Side-chain replacements in an antibody Fv against N(4)-acetylcytidine amidohydrolase

The target was N(4)-acetylcytidine amidohydrolase from Shewanella sp.: MLTKITFFERFEQDILSGAKTITLRDEAESHVFAGQILPVSTFEDDRWFCDIEVIEVVPVLFSELTEQHAAQENMTLPELRRVIQEIYPGLEQLFQIRFCLVQ

The starting Fv had a heavy chain (HC) and a light chain (LC), each numbered sequentially: VH: QLQLQESGPGLVKPSETLTLTCTVSGGSVSNSASDSVWIRQPPGKGLEWIGHIDFKGSTNYNPSLKSRVTVSVDTSKNQFSLKLNSVAATDTALYYCARLLAIMNIVYMLIWGQGTLVTVSS VL: QSALTQPASVSGSPGQSITISCTGTSSDIGSSESISWYQQHPGKAPELMIYKVSLRPSGVSDRFSGSKSGNTASLTISGLQAEDEADYYCSSYGGGGTLVFGGGTKLTVL

Structure prediction before any mutation:
Amino acid sequence: MLTKITFFERFEQDILSGAKTITLRDEAESHVFAGQILPVSTFEDDRWFCDIEVIEVVPVLFSELTEQHAAQENMTLPELRRVIQEIYPGLEQLFQIRFCLVQ
Amino acid sequence: QLQLQESGPGLVKPSETLTLTCTVSGGSVSNSASDSVWIRQPPGKGLEWIGHIDFKGSTNYNPSLKSRVTVSVDTSKNQFSLKLNSVAATDTALYYCARLLAIMNIVYMLIWGQGTLVTVSS
Amino acid sequence: QSALTQPASVSGSPGQSITISCTGTSSDIGSSESISWYQQHPGKAPELMIYKVSLRPSGVSDRFSGSKSGNTASLTISGLQAEDEADYYCSSYGGGGTLVFGGGTKLTVL
Repeated sequence: MLTKITFFERFEQDILSGAKTITLRDEAESHVFAGQILPVSTFEDDRWFCDIEVIEVVPVLFSELTEQHAAQENMTLPELRRVIQEIYPGLEQLFQIRFCLVQ
Repeated sequence: QLQLQESGPGLVKPSETLTLTCTVSGGSVSNSASDSVWIRQPPGKGLEWIGHIDFKGSTNYNPSLKSRVTVSVDTSKNQFSLKLNSVAATDTALYYCARLLAIMNIVYMLIWGQGTLVTVSS
Repeated sequence: QSALTQPASVSGSPGQSITISCTGTSSDIGSSESISWYQQHPGKAPELMIYKVSLRPSGVSDRFSGSKSGNTASLTISGLQAEDEADYYCSSYGGGGTLVFGGGTKLTVL
């Protein structure tokens, strides 16, 4: 089980504003559970900036990615598909983590 | 297919400004998963990061070069550029443009241009 | 000088294994998950061999492996072949969005 989660600095404000509530992860970073409270830090320098509560974790097929998934990553759907295939060639399944900010 | 091509002068005189442009094809300079990067390699020496710029226009520069360097993006031309002021012989190098992938906690240089040699000489 | 320290050269015979080290600070190496290795043949642009400490991109031989212990990352090449003769660079993406390269290591296959 993960004990913290990181995001690139460019997502910090999106998370703090509530604009970003979904992240896509591989299987290795999918070991969280609904109701779990996770400290969140920046990927670049591990600086804590908030806590989140995990709402759900669900598998998502690559072929079933949506414009909503892409918007959460600040991309178009074609761009998101291309990037995932570049970093995970032939990957068929990702994991969607939906979360909310803890006050 | 994503490709990068450097363009600019091969010879620059000391104290002048070096300007290089990288043309991106098969992808967008505005892609939020990738930063536009300049790297150089002096003859017979190692790789040196110059700086990079993200899709929001935020820049990061090598501290040793920061006072002389500007990286910029022109989204209408799908290009990004390097300006290096007040060049000296020590700025002679092979200059690469590149795209740095940074998404889903993965970071690596996704693609490099072929490099362009810039010689600083009187 | 480079913030990441690599040996200037290493050598090995065909079929041997060799390891190239990359030593830095705790922020650049020790706590970083963003360590990559690049191979550069003469006259060519660098090519990614390892990312995220130990992952291989598609098309890179499993003879190449990466690891990290303390503030030292390592690239290991097993079953050396003549084509492995090249320069190798480690890289870290770290604090404040900085990109750092090692000084490079020339691998000679004898």

None of these binders was made or assayed, so every structure and every effect on binding is a prediction.

1. The starting design served as the reference, and the first candidate changed HC alanine 33 to isoleucine, in CDR-H1. The alanine rested against the target's Met75. Computed binding went down sharply. The isoleucine variant could not be placed reliably on the target, so there were no contacts to explain the loss. A side chain that branches right beside the backbone may have fitted this spot badly.

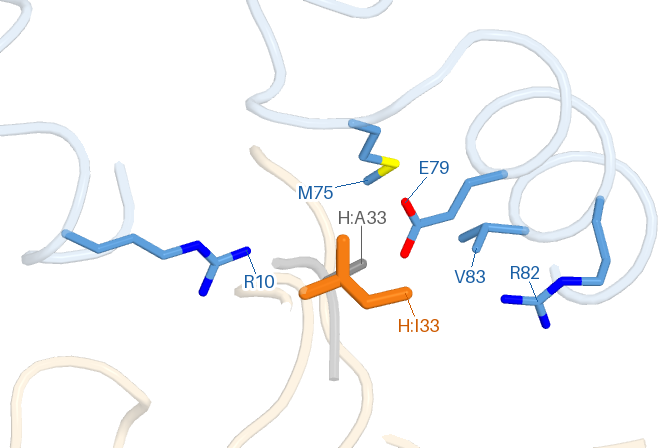
HC alanine 33 to isoleucine, with the old side chain in gray, the new one in orange, and target residues including Met75 and Val83 in blue. The close-ups each come from a single predicted structure, whose polar contacts are dashed; the text counts only contacts that most of the models share.

2. Two replacements came together here: HC lysine 56 to arginine in CDR-H2, and HC leucine 110 to aspartate in CDR-H3. The lysine grazed target Arg10, and the leucine lay against target Glu86. The pair was predicted to weaken binding slightly. The arginine met target Gln13 and formed a salt bridge with Asp14, while the aspartate paired with target Arg82. But the binder moved, and HC Ser32 lost its hydrogen bonds to target Arg10 and Asn74, which may have outweighed the new charge pairs.

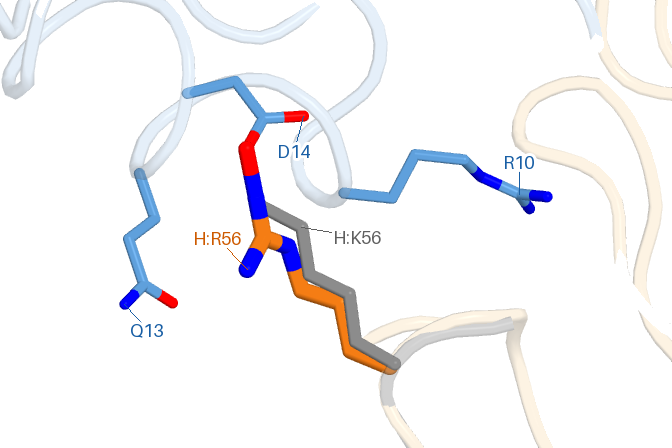
HC lysine 56 to arginine near target Arg10, Gln13 and Asp14, with the old binder superimposed on the new pose.

3. Over in CDR-L3, this candidate changed LC glycine 94 to alanine. The glycine had only brushed target Glu44. The modelled interface deteriorated a little. The alanine made a backbone hydrogen bond with that glutamate, but HC Ser32 lost its bond to target Arg10, and HC Met104 left target Ile87. A local gain was apparently paid for elsewhere.

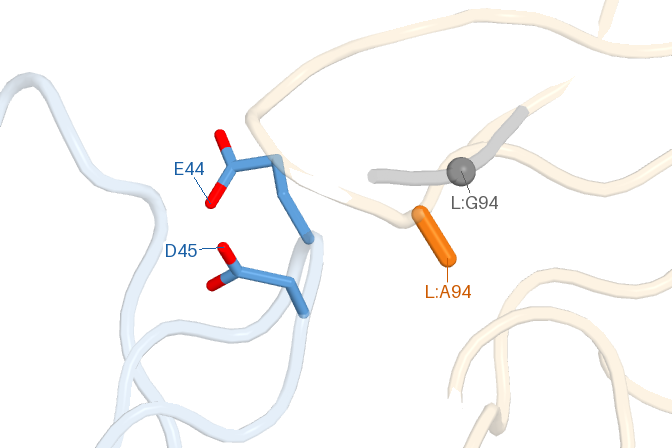
LC glycine 94 to alanine, beside target Glu44 and Asp45.

4. Next came HC asparagine 105 to aspartate with HC isoleucine 106 to aspartate, both in CDR-H3. The asparagine hydrogen-bonded to target Thr6 and Glu29 and touched Phe43, and the isoleucine leaned on target Ile87. Computed binding stayed about level, and the reference was retained. In a rearranged complex, HC Asp105 formed a salt bridge with target Lys20, and HC Asp106 with target Arg25. They also sat near target Glu73 and Glu29, respectively, so attraction and repulsion may have roughly cancelled.

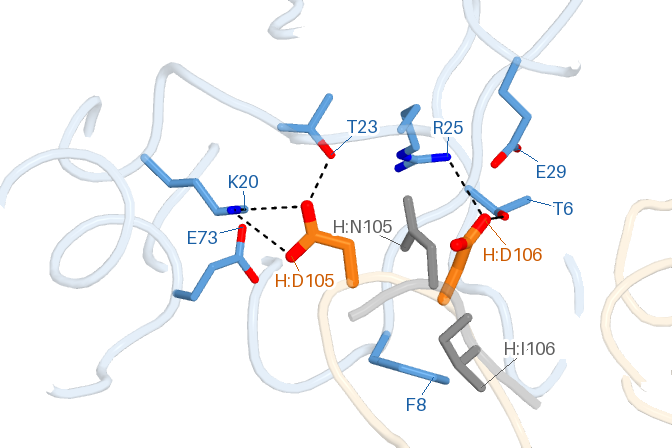
HC asparagine 105 and isoleucine 106 each to aspartate, among target Lys20, Arg25, Glu29 and Glu73, with the old binder overlaid on the new pose.

5. In CDR-L1, the replacement was LC serine 34 to methionine, at a position touching target Phe43. This was a poorer predicted binder. The methionine reached only that same ring, while HC Met104 and HC Tyr108 came away from target Ile87, and HC Leu110 from target Glu86. The longer side chain perhaps disturbed the seating of CDR-H3 on that target helix.

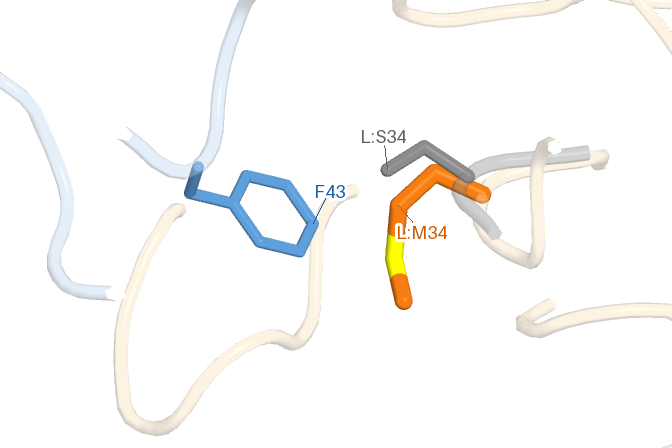
LC serine 34 to methionine, next to target Phe43.

6. This candidate changed HC isoleucine 106 to leucine, swapping isomers at a contact with target Ile87. It was predicted to diminish binding slightly. The leucine kept that contact, but HC Met104 and HC Tyr108 lost theirs with the same residue, and HC Val107 left target Phe43. Moving the branch point seemed enough to loosen the neighbouring packing.

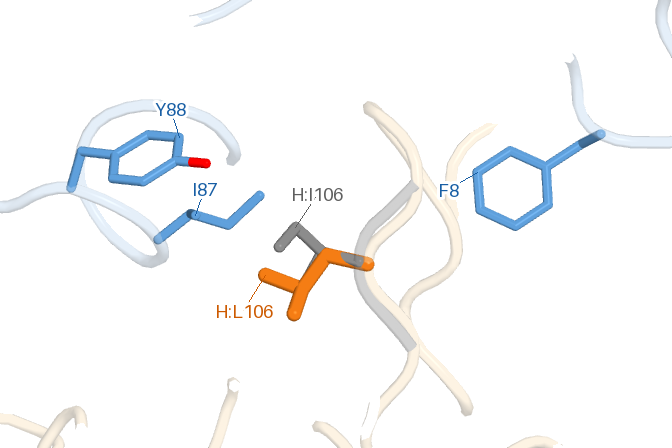
HC isoleucine 106 to leucine, with target Phe8, Ile87 and Tyr88.

7. HC asparagine 105 to aspartate was then tried alone, removing the amide that bonded to target Thr6 and Glu29. Computed binding went down. The binder settled differently, with the aspartate against target Phe7 and Phe11, bonded to Lys20 and Thr23, and close to the like charge of Glu73. An amide can donate a hydrogen bond to a glutamate, whereas a carboxylate repels it, which probably drove the move. By comparison, the second aspartate in candidate 4 appeared to have offset this cost.

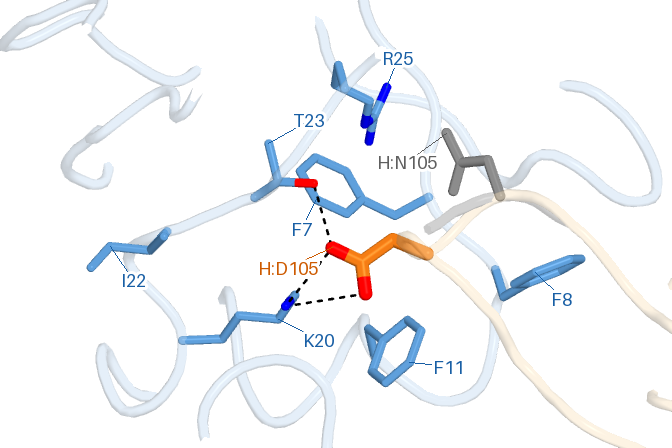
HC asparagine 105 to aspartate among target Phe7, Phe11, Lys20 and Thr23, with the old binder aligned to the new pose.

8. Here the replacement was HC alanine 102 to glycine, in CDR-H3. The alanine touched target Phe8, and its backbone hydrogen-bonded to target Arg10. Predicted binding was essentially unchanged. The glycine gave up the ring contact but kept the hydrogen bond, and HC Lys56 gained a salt bridge with target Asp14. Either the methyl group contributed little, or gains elsewhere covered its loss.

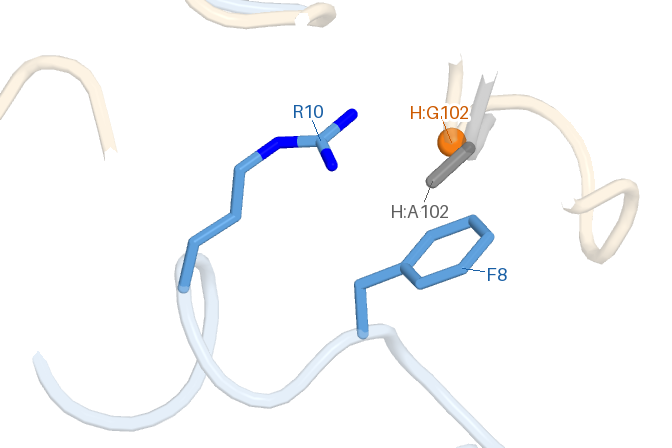
HC alanine 102 to glycine, beside target Phe8 and Arg10.

9. This candidate combined HC asparagine 105 to aspartate with LC glycine 95 to serine, in CDR-L3. The asparagine held target Thr6 and Glu29, while the glycine skimmed target Glu44 and Asp45. The result was a slightly poorer predicted binder. The complex rearranged again, with the aspartate by target Lys20 and Glu73, and both HC Ser32 and HC Ala102 lost their bonds to target Arg10. The new serine hydrogen-bonded to target Asp45, which may have softened the penalty seen with the aspartate alone.

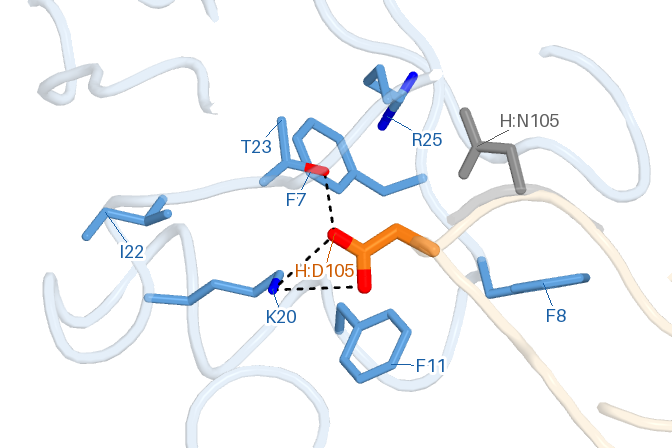
HC asparagine 105 to aspartate near target Phe8, Lys20 and Thr23, with the old binder superimposed on the new pose.

10. HC alanine 102 to valine put a branched side chain where the alanine met target Phe8 and Arg10. Computed binding hardly moved, and the reference stood. The valine lay against both residues but lacked the backbone hydrogen bond to the arginine. Extra packing plausibly balanced the lost bond.

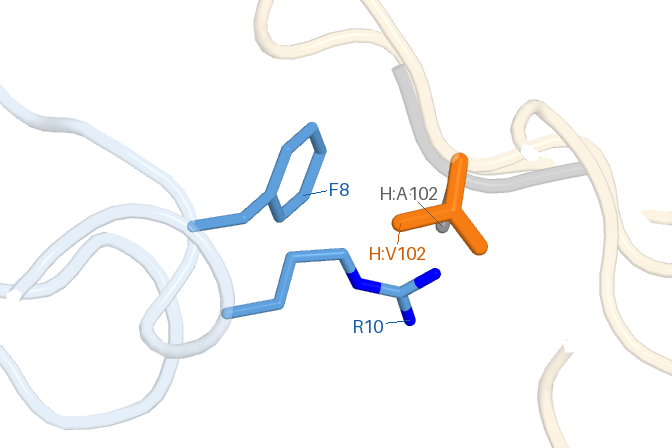
HC alanine 102 to valine, with target Phe8 and Arg10.

11. The next pair was HC alanine 102 to glutamate and HC isoleucine 106 to phenylalanine. The alanine contacted target Phe8 and Arg10, and the isoleucine target Ile87. The modelled interface deteriorated. The glutamate formed a salt bridge with target Arg10 but approached Glu44, and the phenylalanine spread across target Arg25, Asp26, Ile87, Tyr88 and Leu94. Meanwhile, HC Asn105 lost its bond to target Glu29. Charge repulsion or crowding by the ring could have been responsible, as neither replacement was tried alone.

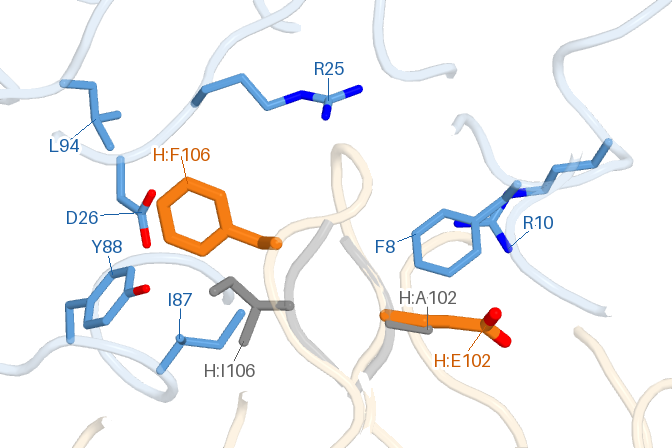
HC isoleucine 106 to phenylalanine and HC alanine 102 to glutamate near target Arg10, Arg25, Ile87 and Tyr88, with the old binder overlaid on the new pose.

12. Back in CDR-H1, this candidate changed HC alanine 33 to tryptophan, at the contact with target Met75. The replacement was predicted to strengthen binding, and the candidate became the reference. The indole covered target Met75 and extended to Val83, and HC Ile106 picked up target Tyr88. Size alone therefore could not explain the isoleucine result at position 33. More likely, a flat ring on an unbranched stem could reach this hydrophobic patch without crowding the backbone.

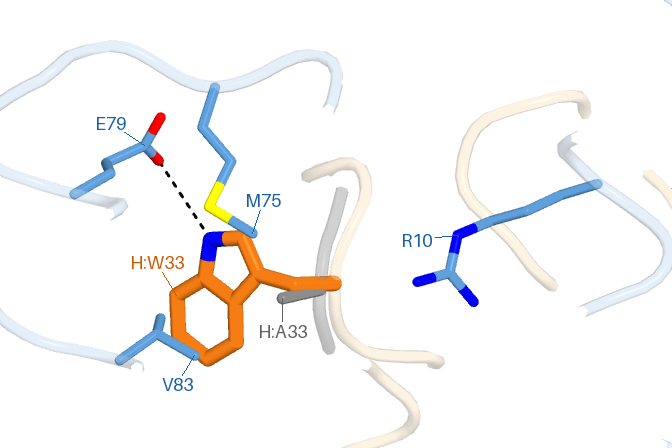
HC alanine 33 to tryptophan, with target Arg10, Met75, Glu79 and Val83.

13. With the tryptophan in place, the next replacement was HC isoleucine 103 to phenylalanine, in CDR-H3. In the reference, the isoleucine sat against target Met75. Computed binding went up, and the phenylalanine was carried forward. Its ring contacted target Glu73, Met75, Leu80 and Val83, while neighbouring HC Met104 gained target Asp26 and Leu94. The ring probably filled a largely nonpolar hollow that the isoleucine had only partly occupied.

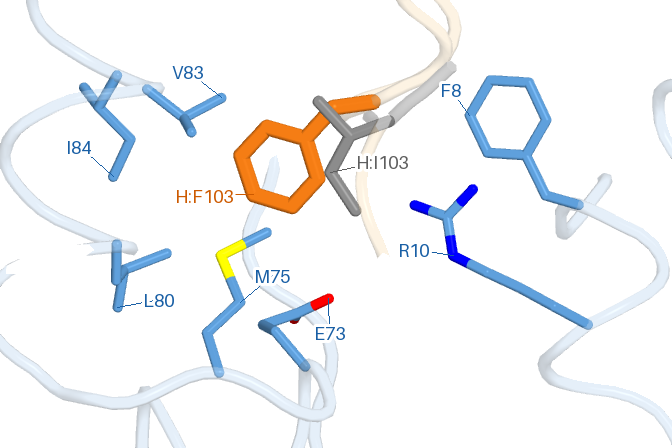
HC isoleucine 103 to phenylalanine, among target Glu73, Met75, Leu80 and Val83.

14. Onto that reference went HC alanine 102 to methionine and, in CDR-L3, LC glycine 97 to asparagine. The alanine still met target Phe8 and Arg10, and the glycine shared a backbone hydrogen bond with target Glu44. Together they were predicted to boost binding, and both joined the reference. Those contacts survived, and each new side chain also lay against target Glu44. Covering that glutamate with uncharged groups may have helped, though the credit could not be divided between the replacements.

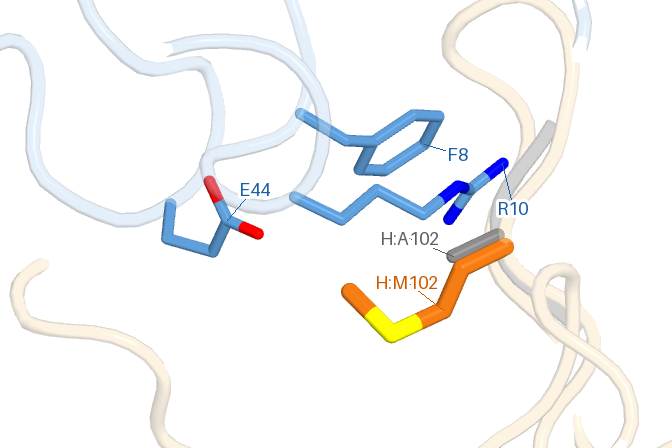
HC alanine 102 to methionine, with target Phe8, Arg10 and Glu44.

15. This candidate changed HC lysine 56 to methionine, where the lysine made only glancing contact with target Arg10. The modelled interface was about as good as before, and the lysine stayed. The methionine found no consistent partner on the target, suggesting that this peripheral position contributed little.

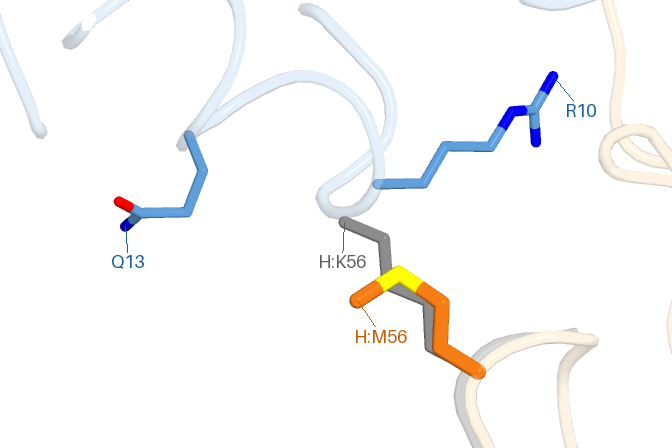
HC lysine 56 to methionine, near target Arg10 and Gln13.

16. HC serine 32 to tyrosine altered a CDR-H1 residue that hydrogen-bonded through its backbone to target Arg10, and also to the backbone of target Asn74. It was predicted to weaken binding. The tyrosine kept the first bond, touched target Phe11, Glu73 and Asn74, and bonded to Lys20. However, the bond to the Asn74 backbone disappeared, as did the one between HC Met102 and target Arg10. The bulky ring may have upset a polar network that suited a small residue.

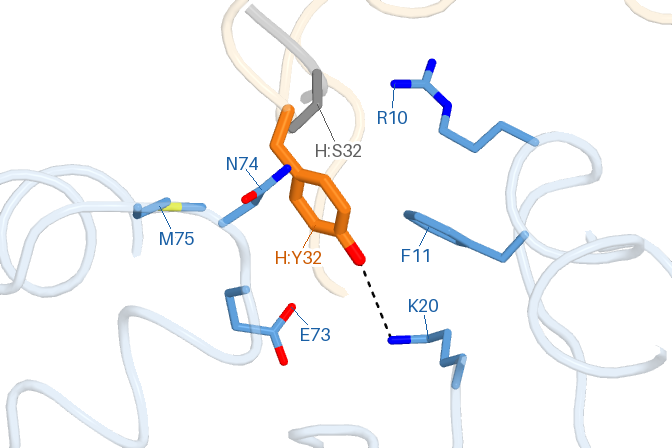
HC serine 32 to tyrosine, among target Arg10, Phe11, Lys20, Glu73 and Asn74.

17. In CDR-H3, this candidate changed HC methionine 104 to phenylalanine. The methionine lay among target Arg25, Ile87 and Leu94. Computed binding fell. The ring added target Leu24, Ile84 and Tyr88 but let go of Ile87, as did HC Ile106 and HC Tyr108. A flexible side chain presumably fitted here without displacing its neighbours, where a rigid ring could not.

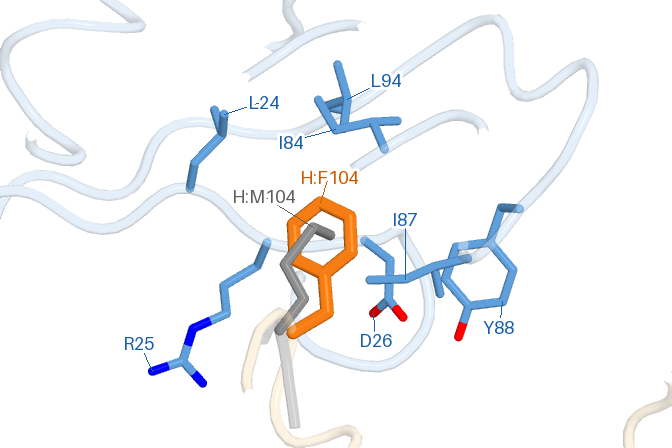
HC methionine 104 to phenylalanine, with target Leu24, Arg25, Ile84, Ile87, Tyr88 and Leu94.

The best design overall was candidate 14, a far better predicted binder than the start, with a confidently modelled interface. It carried HC Trp33, HC Met102, HC Phe103 and LC Asn97, and its sequence was: VH: QLQLQESGPGLVKPSETLTLTCTVSGGSVSNSWSDSVWIRQPPGKGLEWIGHIDFKGSTNYNPSLKSRVTVSVDTSKNQFSLKLNSVAATDTALYYCARLLMFMNIVYMLIWGQGTLVTVSS VL: QSALTQPASVSGSPGQSITISCTGTSSDIGSSESISWYQQHPGKAPELMIYKVSLRPSGVSDRFSGSKSGNTASLTISGLQAEDEADYYCSSYGGGNTLVFGGGTKLTVL

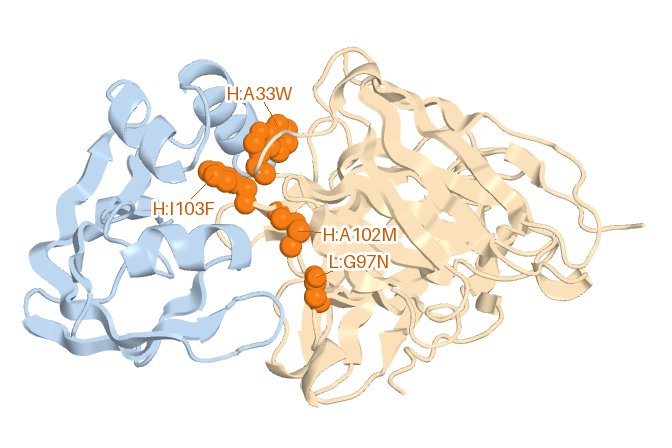
The whole final complex, with the target in pale blue, the binder in pale orange, and side chains that differ from the start as orange spheres.

So what did this target want from a binder? The predictions most clearly favored aromatic side chains at HC 33 and HC 103, over the hydrophobic patch around target Met75 and Val83. Around target Ile87, they favored a flexible methionine at HC 104 and, narrowly, isoleucine over leucine at HC 106, with HC Leu101, HC Tyr108 and LC Tyr51 completing the packing. At target Glu44, they favored the uncharged pair of HC Met102 and LC Asn97. The preferred polar anchors were a small serine at HC 32, for target Arg10 and Asn74, and a neutral amide at HC 105, for target Thr6 and Glu29.

The predictions argued against isoleucine at HC 33, a lone aspartate replacement at HC 105, and the extra bulk of tyrosine at HC 32, phenylalanine at HC 104 or methionine at LC 34. New salt bridges or a wider spread of contacts were not enough in themselves. Larger side chains were favored where they added packing while leaving the hydrogen bonds and the cluster around target Ile87 in place.